# Reviewing a minibinder against a Parcubacteria spore coat protein

The surface this binder covers is an exposed β-strand edge on a spore coat protein from the Parcubacteria group, together with neighboring patches near both ends of the target chain. The 79-residue minibinder pairs its second strand with that edge and lays its second helix alongside.

Target sequence: MIQGVAIKKVTAHKSEDGFFAELAKAGEEIFHEIRQTSYSETSAGAIKAFHNHKEYWEMWCVIKGRAKIVLADIREDSPTKGEIEVVMTGEGDMKVIAIPPGVAHGYQVLGTTPMGIIYHAGKEYDPANPGIEEIPHDSPMIGFDWSAV

Starting binder: MEELFKFVFQSKASEEFQELVKEFQELAKDVKNKAEFASLGNQFFAEAQARGFPVSYMHYRVEDGDLVLYVSSNYEDLQ

Folding the sequences together gives this model.
């Protein structure tokens, strides 16, 4: 596993009326400070990658549809530098993914329906200074190929 | 620099999935650089999904200067 990355399998407690699931709890390995929680939906087949936050953690949970989550360790001093992790997740197989500062991250929506994802961020979004590095999804620096889906 | 890697494919999977893994293990022997290996790994995911195989985790690890691709139906199988 990329150094600092953690993955929690989410348990859905089903009942006759639906389900209940705990996502992230303080004191769990995956838990990091939350300064902002955001939600987005993305159209089937779309790619949103890569982003890099050098100053804060994020925790991700795909709660609607399915996605291919990609993490790439581009940190200069990391023992796992150059490693890439690919996690398929979403409805019926939810996971919480803790993403360390400096690990490049993104996703591709799978299937034919929109994907919904919760982001827990360790920093509030500031449009004057967002603290987000954008890296092209096909950048040779990372070397990941999205096109053969 | 890219020719410094050995490219290895590994899996813990069902018998049907293991035949696909064996096919890609043979293909990996002809890989010459990191870009070709990344493309091969993405082709594996696409093929596995098309056949309905339960692949949920893949990890490109650096082991002793080699690039090794691990695939699994569950990330816990590789921990």
């Amino acid at each position: 596993m990329i150094q600092g990355v953690a993955i929690k399998k989410v348990t859905a407690h089903k009942s006759e009326d639906g389900f209940f699931a705990e996502l992230a709890k303080a004191g769990e390995e995956i838990f990091h400070e939350i300064r902002q929680t955001s939600y987005s939906e993305t159209s089937a087949g779309a790619i949103k990658a890569f982003h890099n936050h050098k100053e804060y953690w994020e925790m991700w949970c795909v709660i609607k549809g399915r996605a291919k989550i990609v993490l790439a360790d581009i940190r200069e001093d990391s023992p796992t530098k150059g490693e890439i992790e690919v996690v398929m997740t979403g409805e019926g197989d939810m996971k919480v993914i803790a993403i360390p500062p400096g690990v490049a991250h993104g996703y591709q929506v799978l299937g034919t329906t929109p994907m919904g994802i919760i982001y827990h961020a360790g920093k509030e979004y500031d449009p004057a200074n967002p603290g987000i590095e954008e890296i092209p999804h096909d950048s040779p620096m990372i070397g990941f190929d999205w096109s053969a889906v | 620099m890219e020719e410094l890697f050995k490219f290895v494919f590994q899996s813990k999977a069902s018998e049907e999935f293991q035949e696909l893994v064996k096919e890609f293990q043979e293909l990996a022997k002809d890989v010459k650089n990191k870009a070709e290996f990344a493309s091969l790994g993405n082709q594996f995911f696409a093929e596995a999904q098309a056949r309905g195989f339960p692949v949920s985790y893949m990890h490109y690890r650096v082991e002793d200067g080699d690039l090794v691709l691990y695939v699994s139906s569950n990330y816990e199988d590789l921990q």

All structures here are computed, and every outcome reflects a prediction about the interface rather than a measured affinity.

At the start, binder S56, M58 and Y60 form backbone hydrogen bonds with target M88, V86 and I84. On the helix, binder S39 and N42 reach target D145, while F45 rests on target M88. Every mutation is in the binder, and each mutant is built from and compared with the running best, initially the starting design.

## 1. Q79->I

Q79->I, at the binder's last residue, has a negative predicted effect. Glutamine only grazes target M1, and isoleucine finds no stable partner. Elsewhere, binder R61 gains a salt bridge to target E83, while binder V62 loses its backbone hydrogen bond to that residue. A polar side chain may suit this loose end better, though the local contacts explain little.

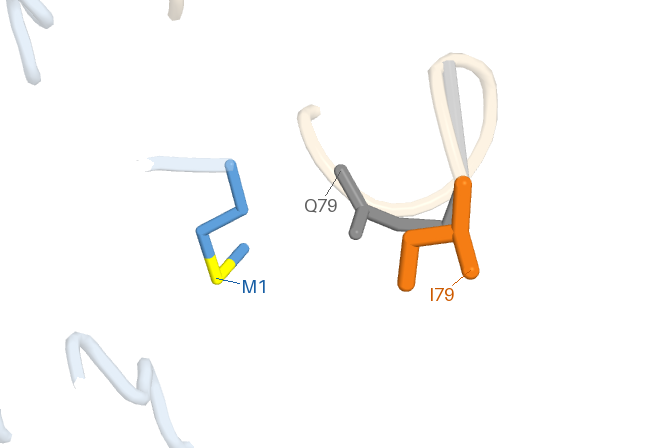
Q79->I near target M1, with the old side chain gray, the new one orange and target residues blue. Throughout, dashed lines are the polar contacts of just the one model drawn; only those that persist from model to model count as bonds in the text.

## 2. R61->Q

The predicted effect of R61->Q, in the second strand, is strongly negative. Arginine lies against target E83, whereas the glutamine mutant cannot be placed on the target with confidence. Losing a positive charge beside an acidic residue may contribute, but the modest original contact does not account for so large a drop.

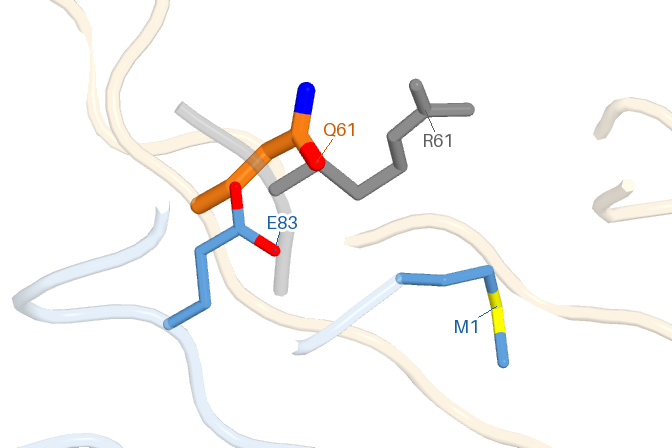
R61->Q with target M1 and E83.

## 3. S39->H, N42->F, F45->V and M58->V

Together, S39->H, N42->F, F45->V and M58->V have a strongly negative predicted effect, and no reliable complex emerges. The helix mutations replace the side chains that hydrogen-bond to target D145 and K68 and shrink the one covering target M88. The strand mutation shortens the side chain lying on target V86. Phenylalanine cannot reproduce asparagine's hydrogen bonds, but any of these mutations could be responsible.

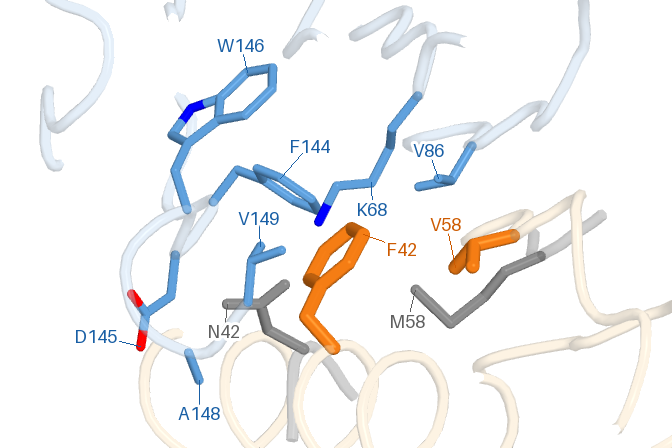
N42->F and M58->V, laid onto the earlier design's pose, near target K68, V86, D145 and A148.

## 4. A46->V

A46->V, in the second helix, is predicted to be about neutral. Alanine brushes target A148, and the larger valine settles against target V149. Binder K34 and Y75 also add contacts, but N42 loses its hydrogen bonds to target K68 and D145, and V62 loses its bond to target E83. The gains and losses may cancel, and alanine stays.

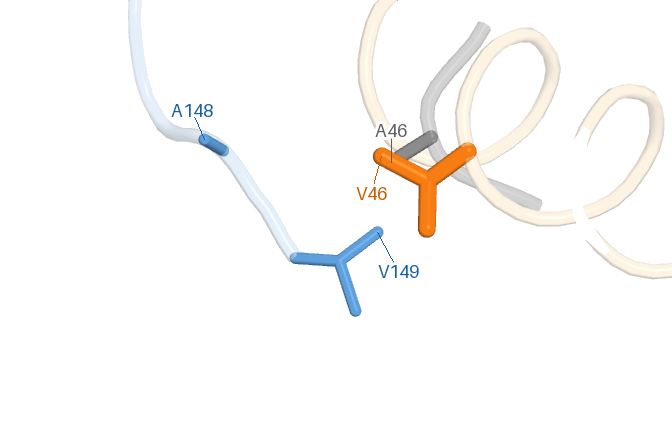
A46->V beside target A148 and V149.

## 5. K34->R, S39->I, N42->L and R61->K

Combining K34->R, S39->I, N42->L and R61->K is strongly negative in the prediction, leaving the binder's placement uncertain. Positions 34 and 61 keep their charge, but hydrophobic groups replace the serine and asparagine that hydrogen-bond to target D145. As in mutant 3, leaving polar target atoms unpartnered is a plausible cost, although neither mutant isolates it.

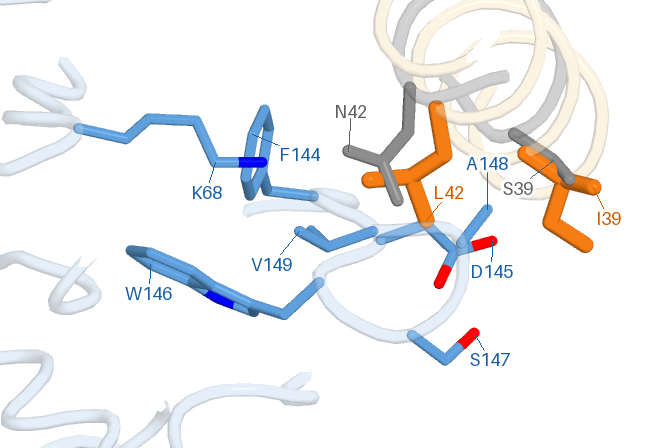
N42->L and S39->I, laid onto the earlier design's pose, near target K68, D145 and A148.

## 6. F45->K

On its own, F45->K in the second helix has a strongly negative predicted effect. Phenylalanine covers target M88, while the lysine mutant yields no trustworthy arrangement. A charge probably sits poorly on this hydrophobic patch, especially with the positive target K68 nearby.

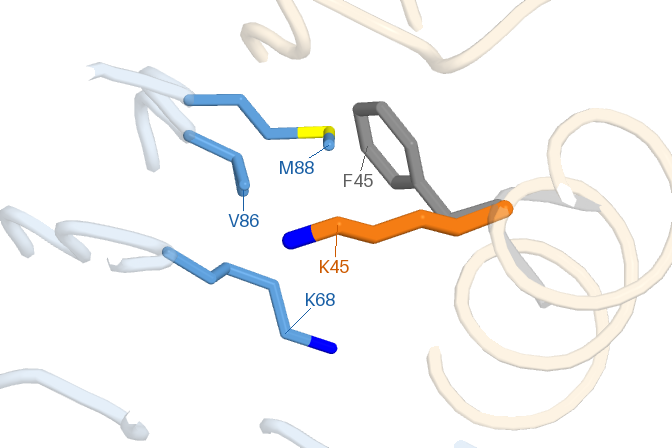
F45->K, laid onto the earlier design's pose, with target K68, V86 and M88.

## 7. A38->M

For A38->M, also in the second helix, the predicted effect is positive. Alanine hardly reaches target G143, F144 and D145, while methionine extends onto F144. Filling this space seems to outweigh the loss of the hydrogen bond between binder N42 and target K68. This mutant becomes the running best.

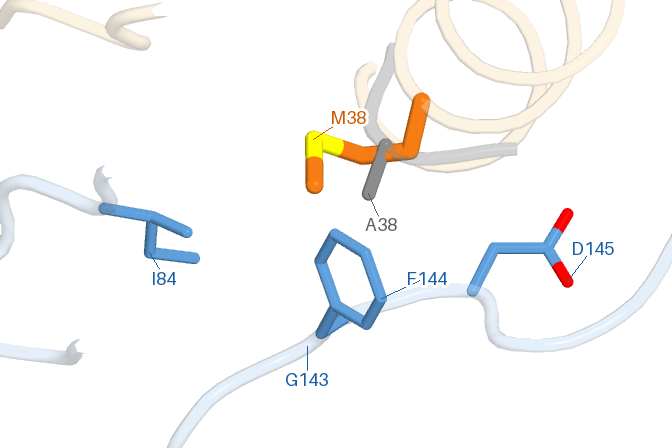
A38->M among target I84, G143, F144 and D145.

## 8. K34->Q

The prediction turns negative with K34->Q, near the start of the second helix. Lysine only skims target I142, whereas glutamine hydrogen-bonds to the backbone of target I142 and G143. The added bonds do not explain the decline. Lysine's positive charge may be useful near this acidic part of the target, and it is retained.

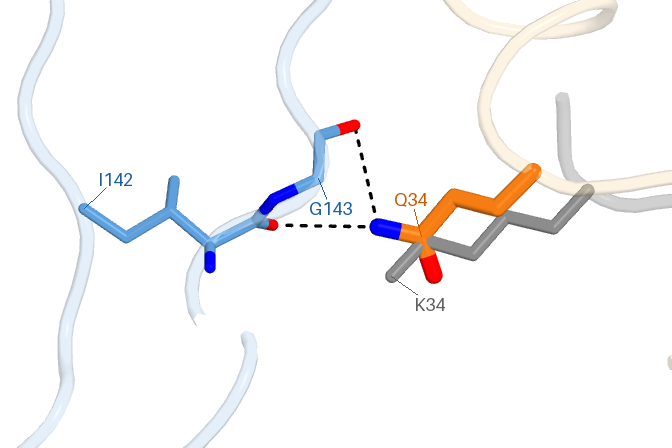
K34->Q beside target I142 and G143.

## 9. N74->D

N74->D, in the binder's terminal loop, brings a positive predicted effect. Asparagine has no lasting target contact, but aspartate lies against target K9 and forms a salt bridge with it. The side chains are almost the same size, so the new charge is the likely benefit. Binder V62 also settles against target E83. The running best now carries M38 and D74.

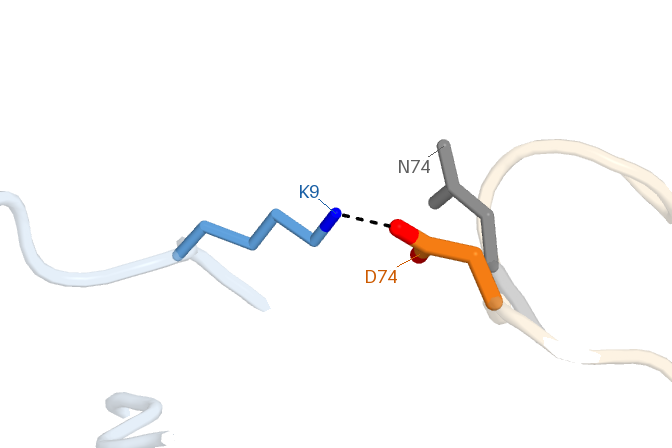
N74->D with target K9.

## 10. F45->I

F45->I comes out negative in the prediction. In the running best, phenylalanine spans target V86 and M88, while isoleucine reaches only M88. Binder E76 gains contact with target K9, and V62 loses its packing against target E83. Isoleucine is hydrophobic, but its branch close to the backbone may fit this helical position poorly.

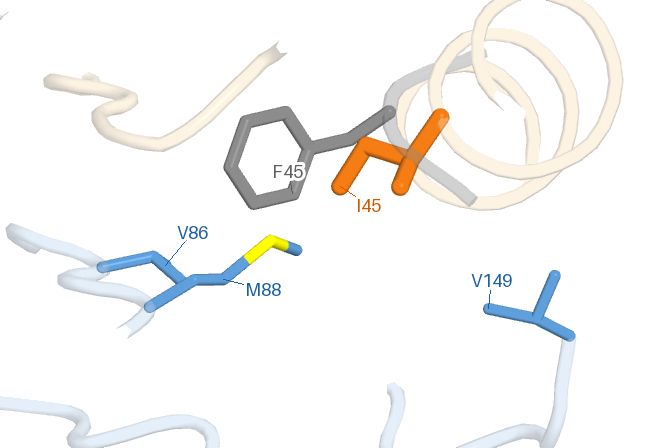
F45->I near target V86, M88 and V149.

## 11. F45->Y

F45->Y leaves the prediction essentially unchanged. Tyrosine keeps an aromatic ring on target M88, though it too gives up target V86. Losing V86 therefore seems insufficient to explain isoleucine's result, and side-chain shape may matter more. The running best keeps phenylalanine.

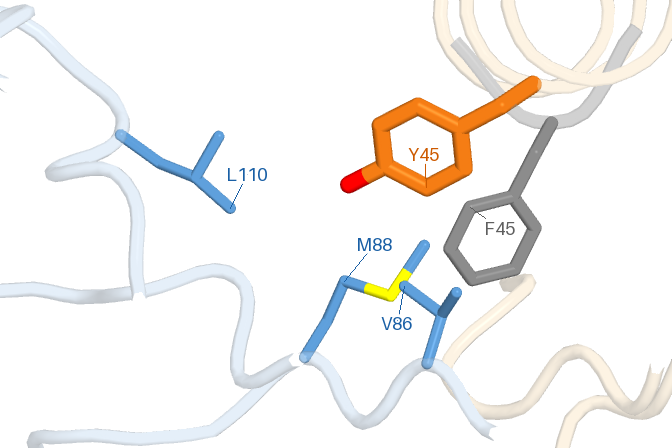
F45->Y near target V86, M88 and L110.

## 12. V62->I

The predicted effect of V62->I, in the second strand, is neutral. Isoleucine preserves valine's packing and backbone hydrogen bond with target E83 and also reaches target G82. The extra carbon apparently fits without adding much, so it is not carried forward.

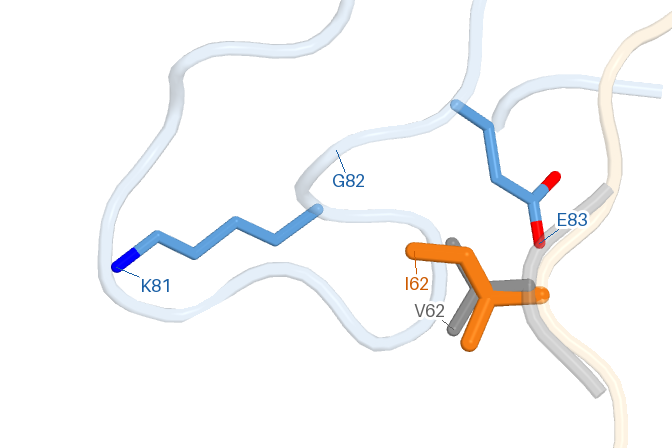
V62->I beside target K81, G82 and E83.

## 13. Q43->Y, Y57->W, M58->Y and L67->Q

As a group, Q43->Y, Y57->W, M58->Y and L67->Q have a strongly negative predicted effect. On the helix, Y43 turns a glancing contact with target A148 into packing. On the strand, W57 still engages target E85 but loses target V87, and Y58 keeps its contacts with target V86. Position 67, in the third strand, has no steady contact before or after.

Binder V62 lets go of target E83, although K34 and R61 gain contacts. Larger rings may disturb the paired strands, or Q67 may weaken the binder's own core, but these possibilities cannot be separated.

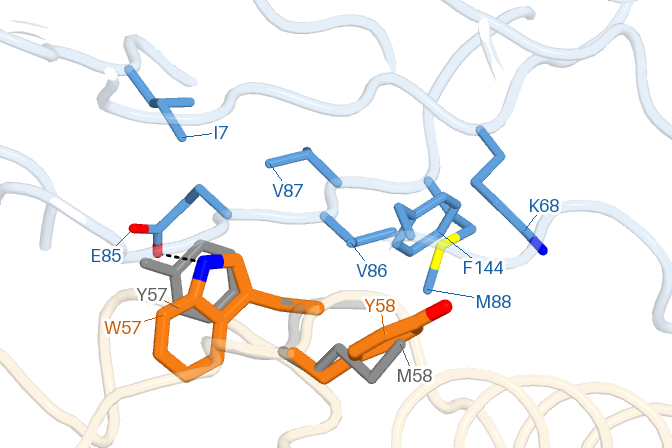
Y57->W and M58->Y near target E85, V86, V87 and M88.

## 14. H59->I

Little changes in the prediction with H59->I, in the second strand. Isoleucine still rests on target M1 and E85 but loses histidine's packing and hydrogen bond with target E83. Binder R61 forms a salt bridge to E83 as V62 loses its bond there, and binder Y57 shifts from target E85 toward I7 and K95. These rearrangements may compensate for one another. Histidine stays.

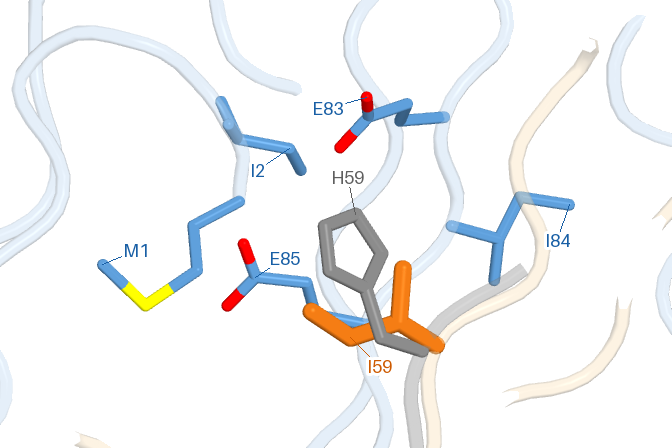
H59->I among target M1, E83 and E85.

## 15. Y60->P

Y60->P, within the second strand, is strongly negative in its predicted effect. Tyrosine lies on target I84 and pairs with its backbone, whereas the proline mutant has no dependable placement. Proline lacks a backbone NH and restricts the chain's shape, so it probably disrupts the strand pairing as well as removing the ring.

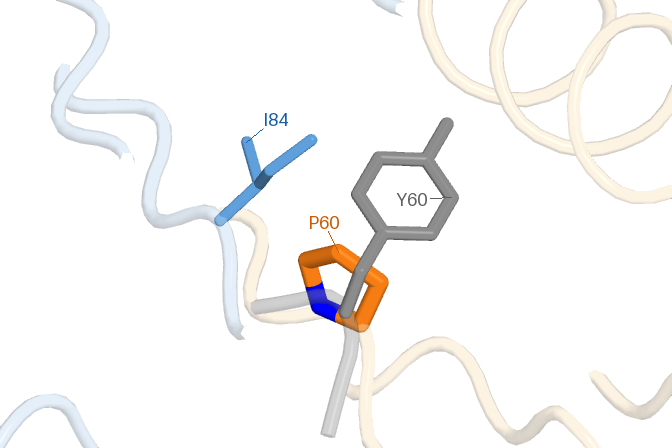
Y60->P with target I84.

## 16. L67->M

L67->M, in the third strand, makes no appreciable predicted difference. Leucine has no steady target contact, and methionine only just reaches target G82. This hydrophobic swap appears too peripheral to matter and is not kept.

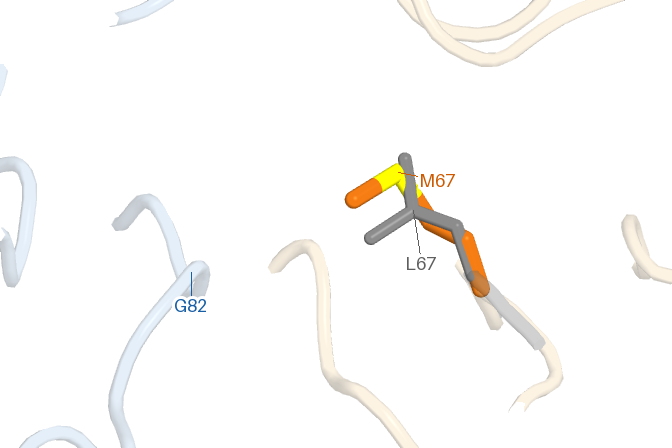
L67->M near target G82.

## 17. A35->R, M38->T, S39->A and F45->L

The helix mutations A35->R, M38->T, S39->A and F45->L together have a positive predicted effect. R35 lies against target D145, where alanine had no contact, bringing positive charge near an acid. M38 rests on target I84 and G143 in the running best; T38 instead hydrogen-bonds to the backbone of target G143 and D145 and packs against F144. A39 gives up serine's hydrogen bond but still touches D145. L45 covers target M88 without reaching V86.

Binder K34 now engages target G82 and I84, and N42 recovers its bond to target K68, while binder A46 and H59 lose some packing. A better polar fit to the target's loop may explain the gain, but no single mutation can take the credit. All four enter the running best.

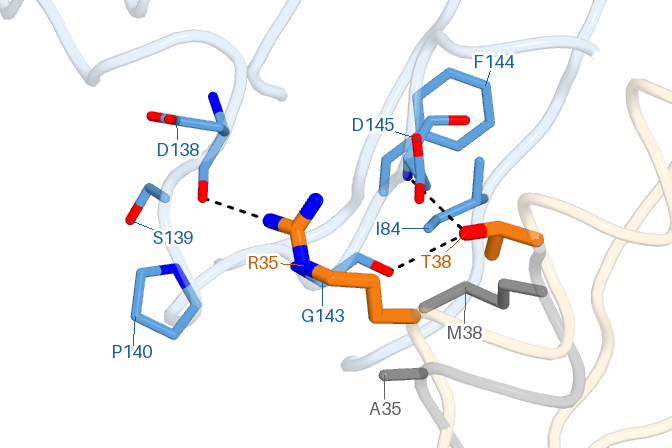
M38->T and A35->R near target I84, G143, F144 and D145.

## 18. E76->I

With E76->I, in the terminal loop, the predicted effect is negative. Glutamate forms a salt bridge with target K9, and isoleucine makes no stable contact in its place. Together with mutant 9, this suggests that K9 favors acidic neighbors. Glutamate stays.

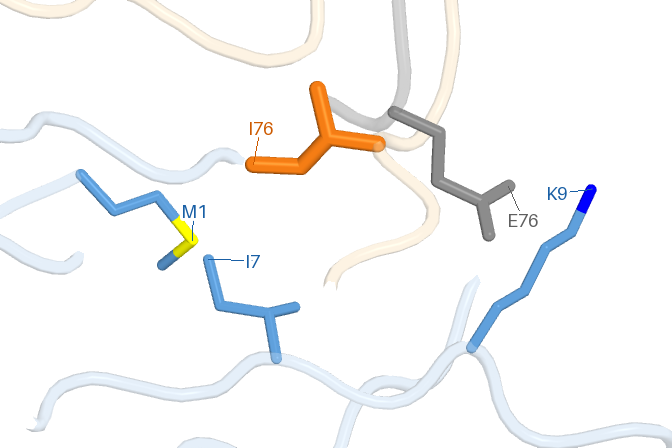
E76->I near target M1, I7 and K9.

## 19. R35->K

R35->K, in the second helix, has a roughly neutral predicted effect. Lysine lies against target D145 just as arginine does, suggesting that either long, positive side chain serves here. Arginine is retained.

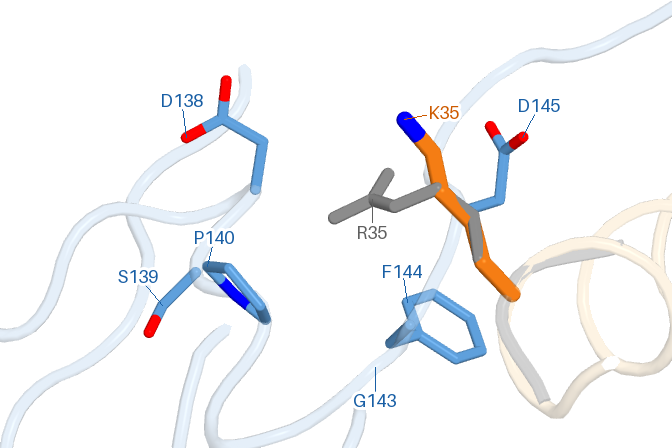
R35->K near target D138, F144 and D145.

## The resulting design

The overall best is mutant 17, which differs from the start by A35->R, A38->T, S39->A, F45->L and N74->D. Its interface is confidently modelled and is predicted to be far better than the starting one.

Final binder: MEELFKFVFQSKASEEFQELVKEFQELAKDVKNKREFTALGNQFLAEAQARGFPVSYMHYRVEDGDLVLYVSSDYEDLQ

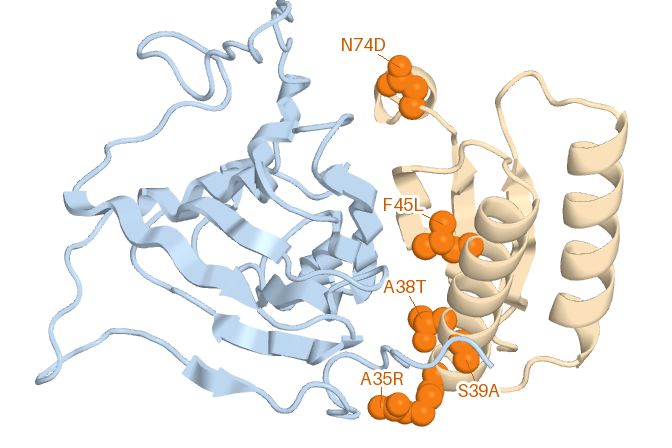
The whole final complex, with the target pale blue, the binder pale orange and side chains that differ from the start as orange spheres.

## What this target wants

The predictions favor an unbroken strand at binder positions 56 to 62, paired with target E83 to M88. Keep Y57, M58, Y60 and R61, and avoid proline in the pairing. Isoleucine is tolerated at 59 or 62.

On the helix, they favor K34, arginine or lysine at 35, and a residue at 38 that engages the target loop around F144: methionine by packing, or threonine by hydrogen bonding in the final combination. Position 39 accepts serine or, in that combination, alanine. N42 is worth preserving for target K68 and D145, although it is never mutated alone. Position 45 should cover target M88 with an aromatic ring or, as in the final helix, leucine. Lysine is strongly disfavored there, and isoleucine less so.

In the terminal loop, the predictions favor acidic residues at 74 and 76 facing target K9, with Y75, never varied here, resting on target I7 and K95. Avoid isoleucine at 76 or 79. Throughout, an extra contact alone is no assurance of stronger predicted binding.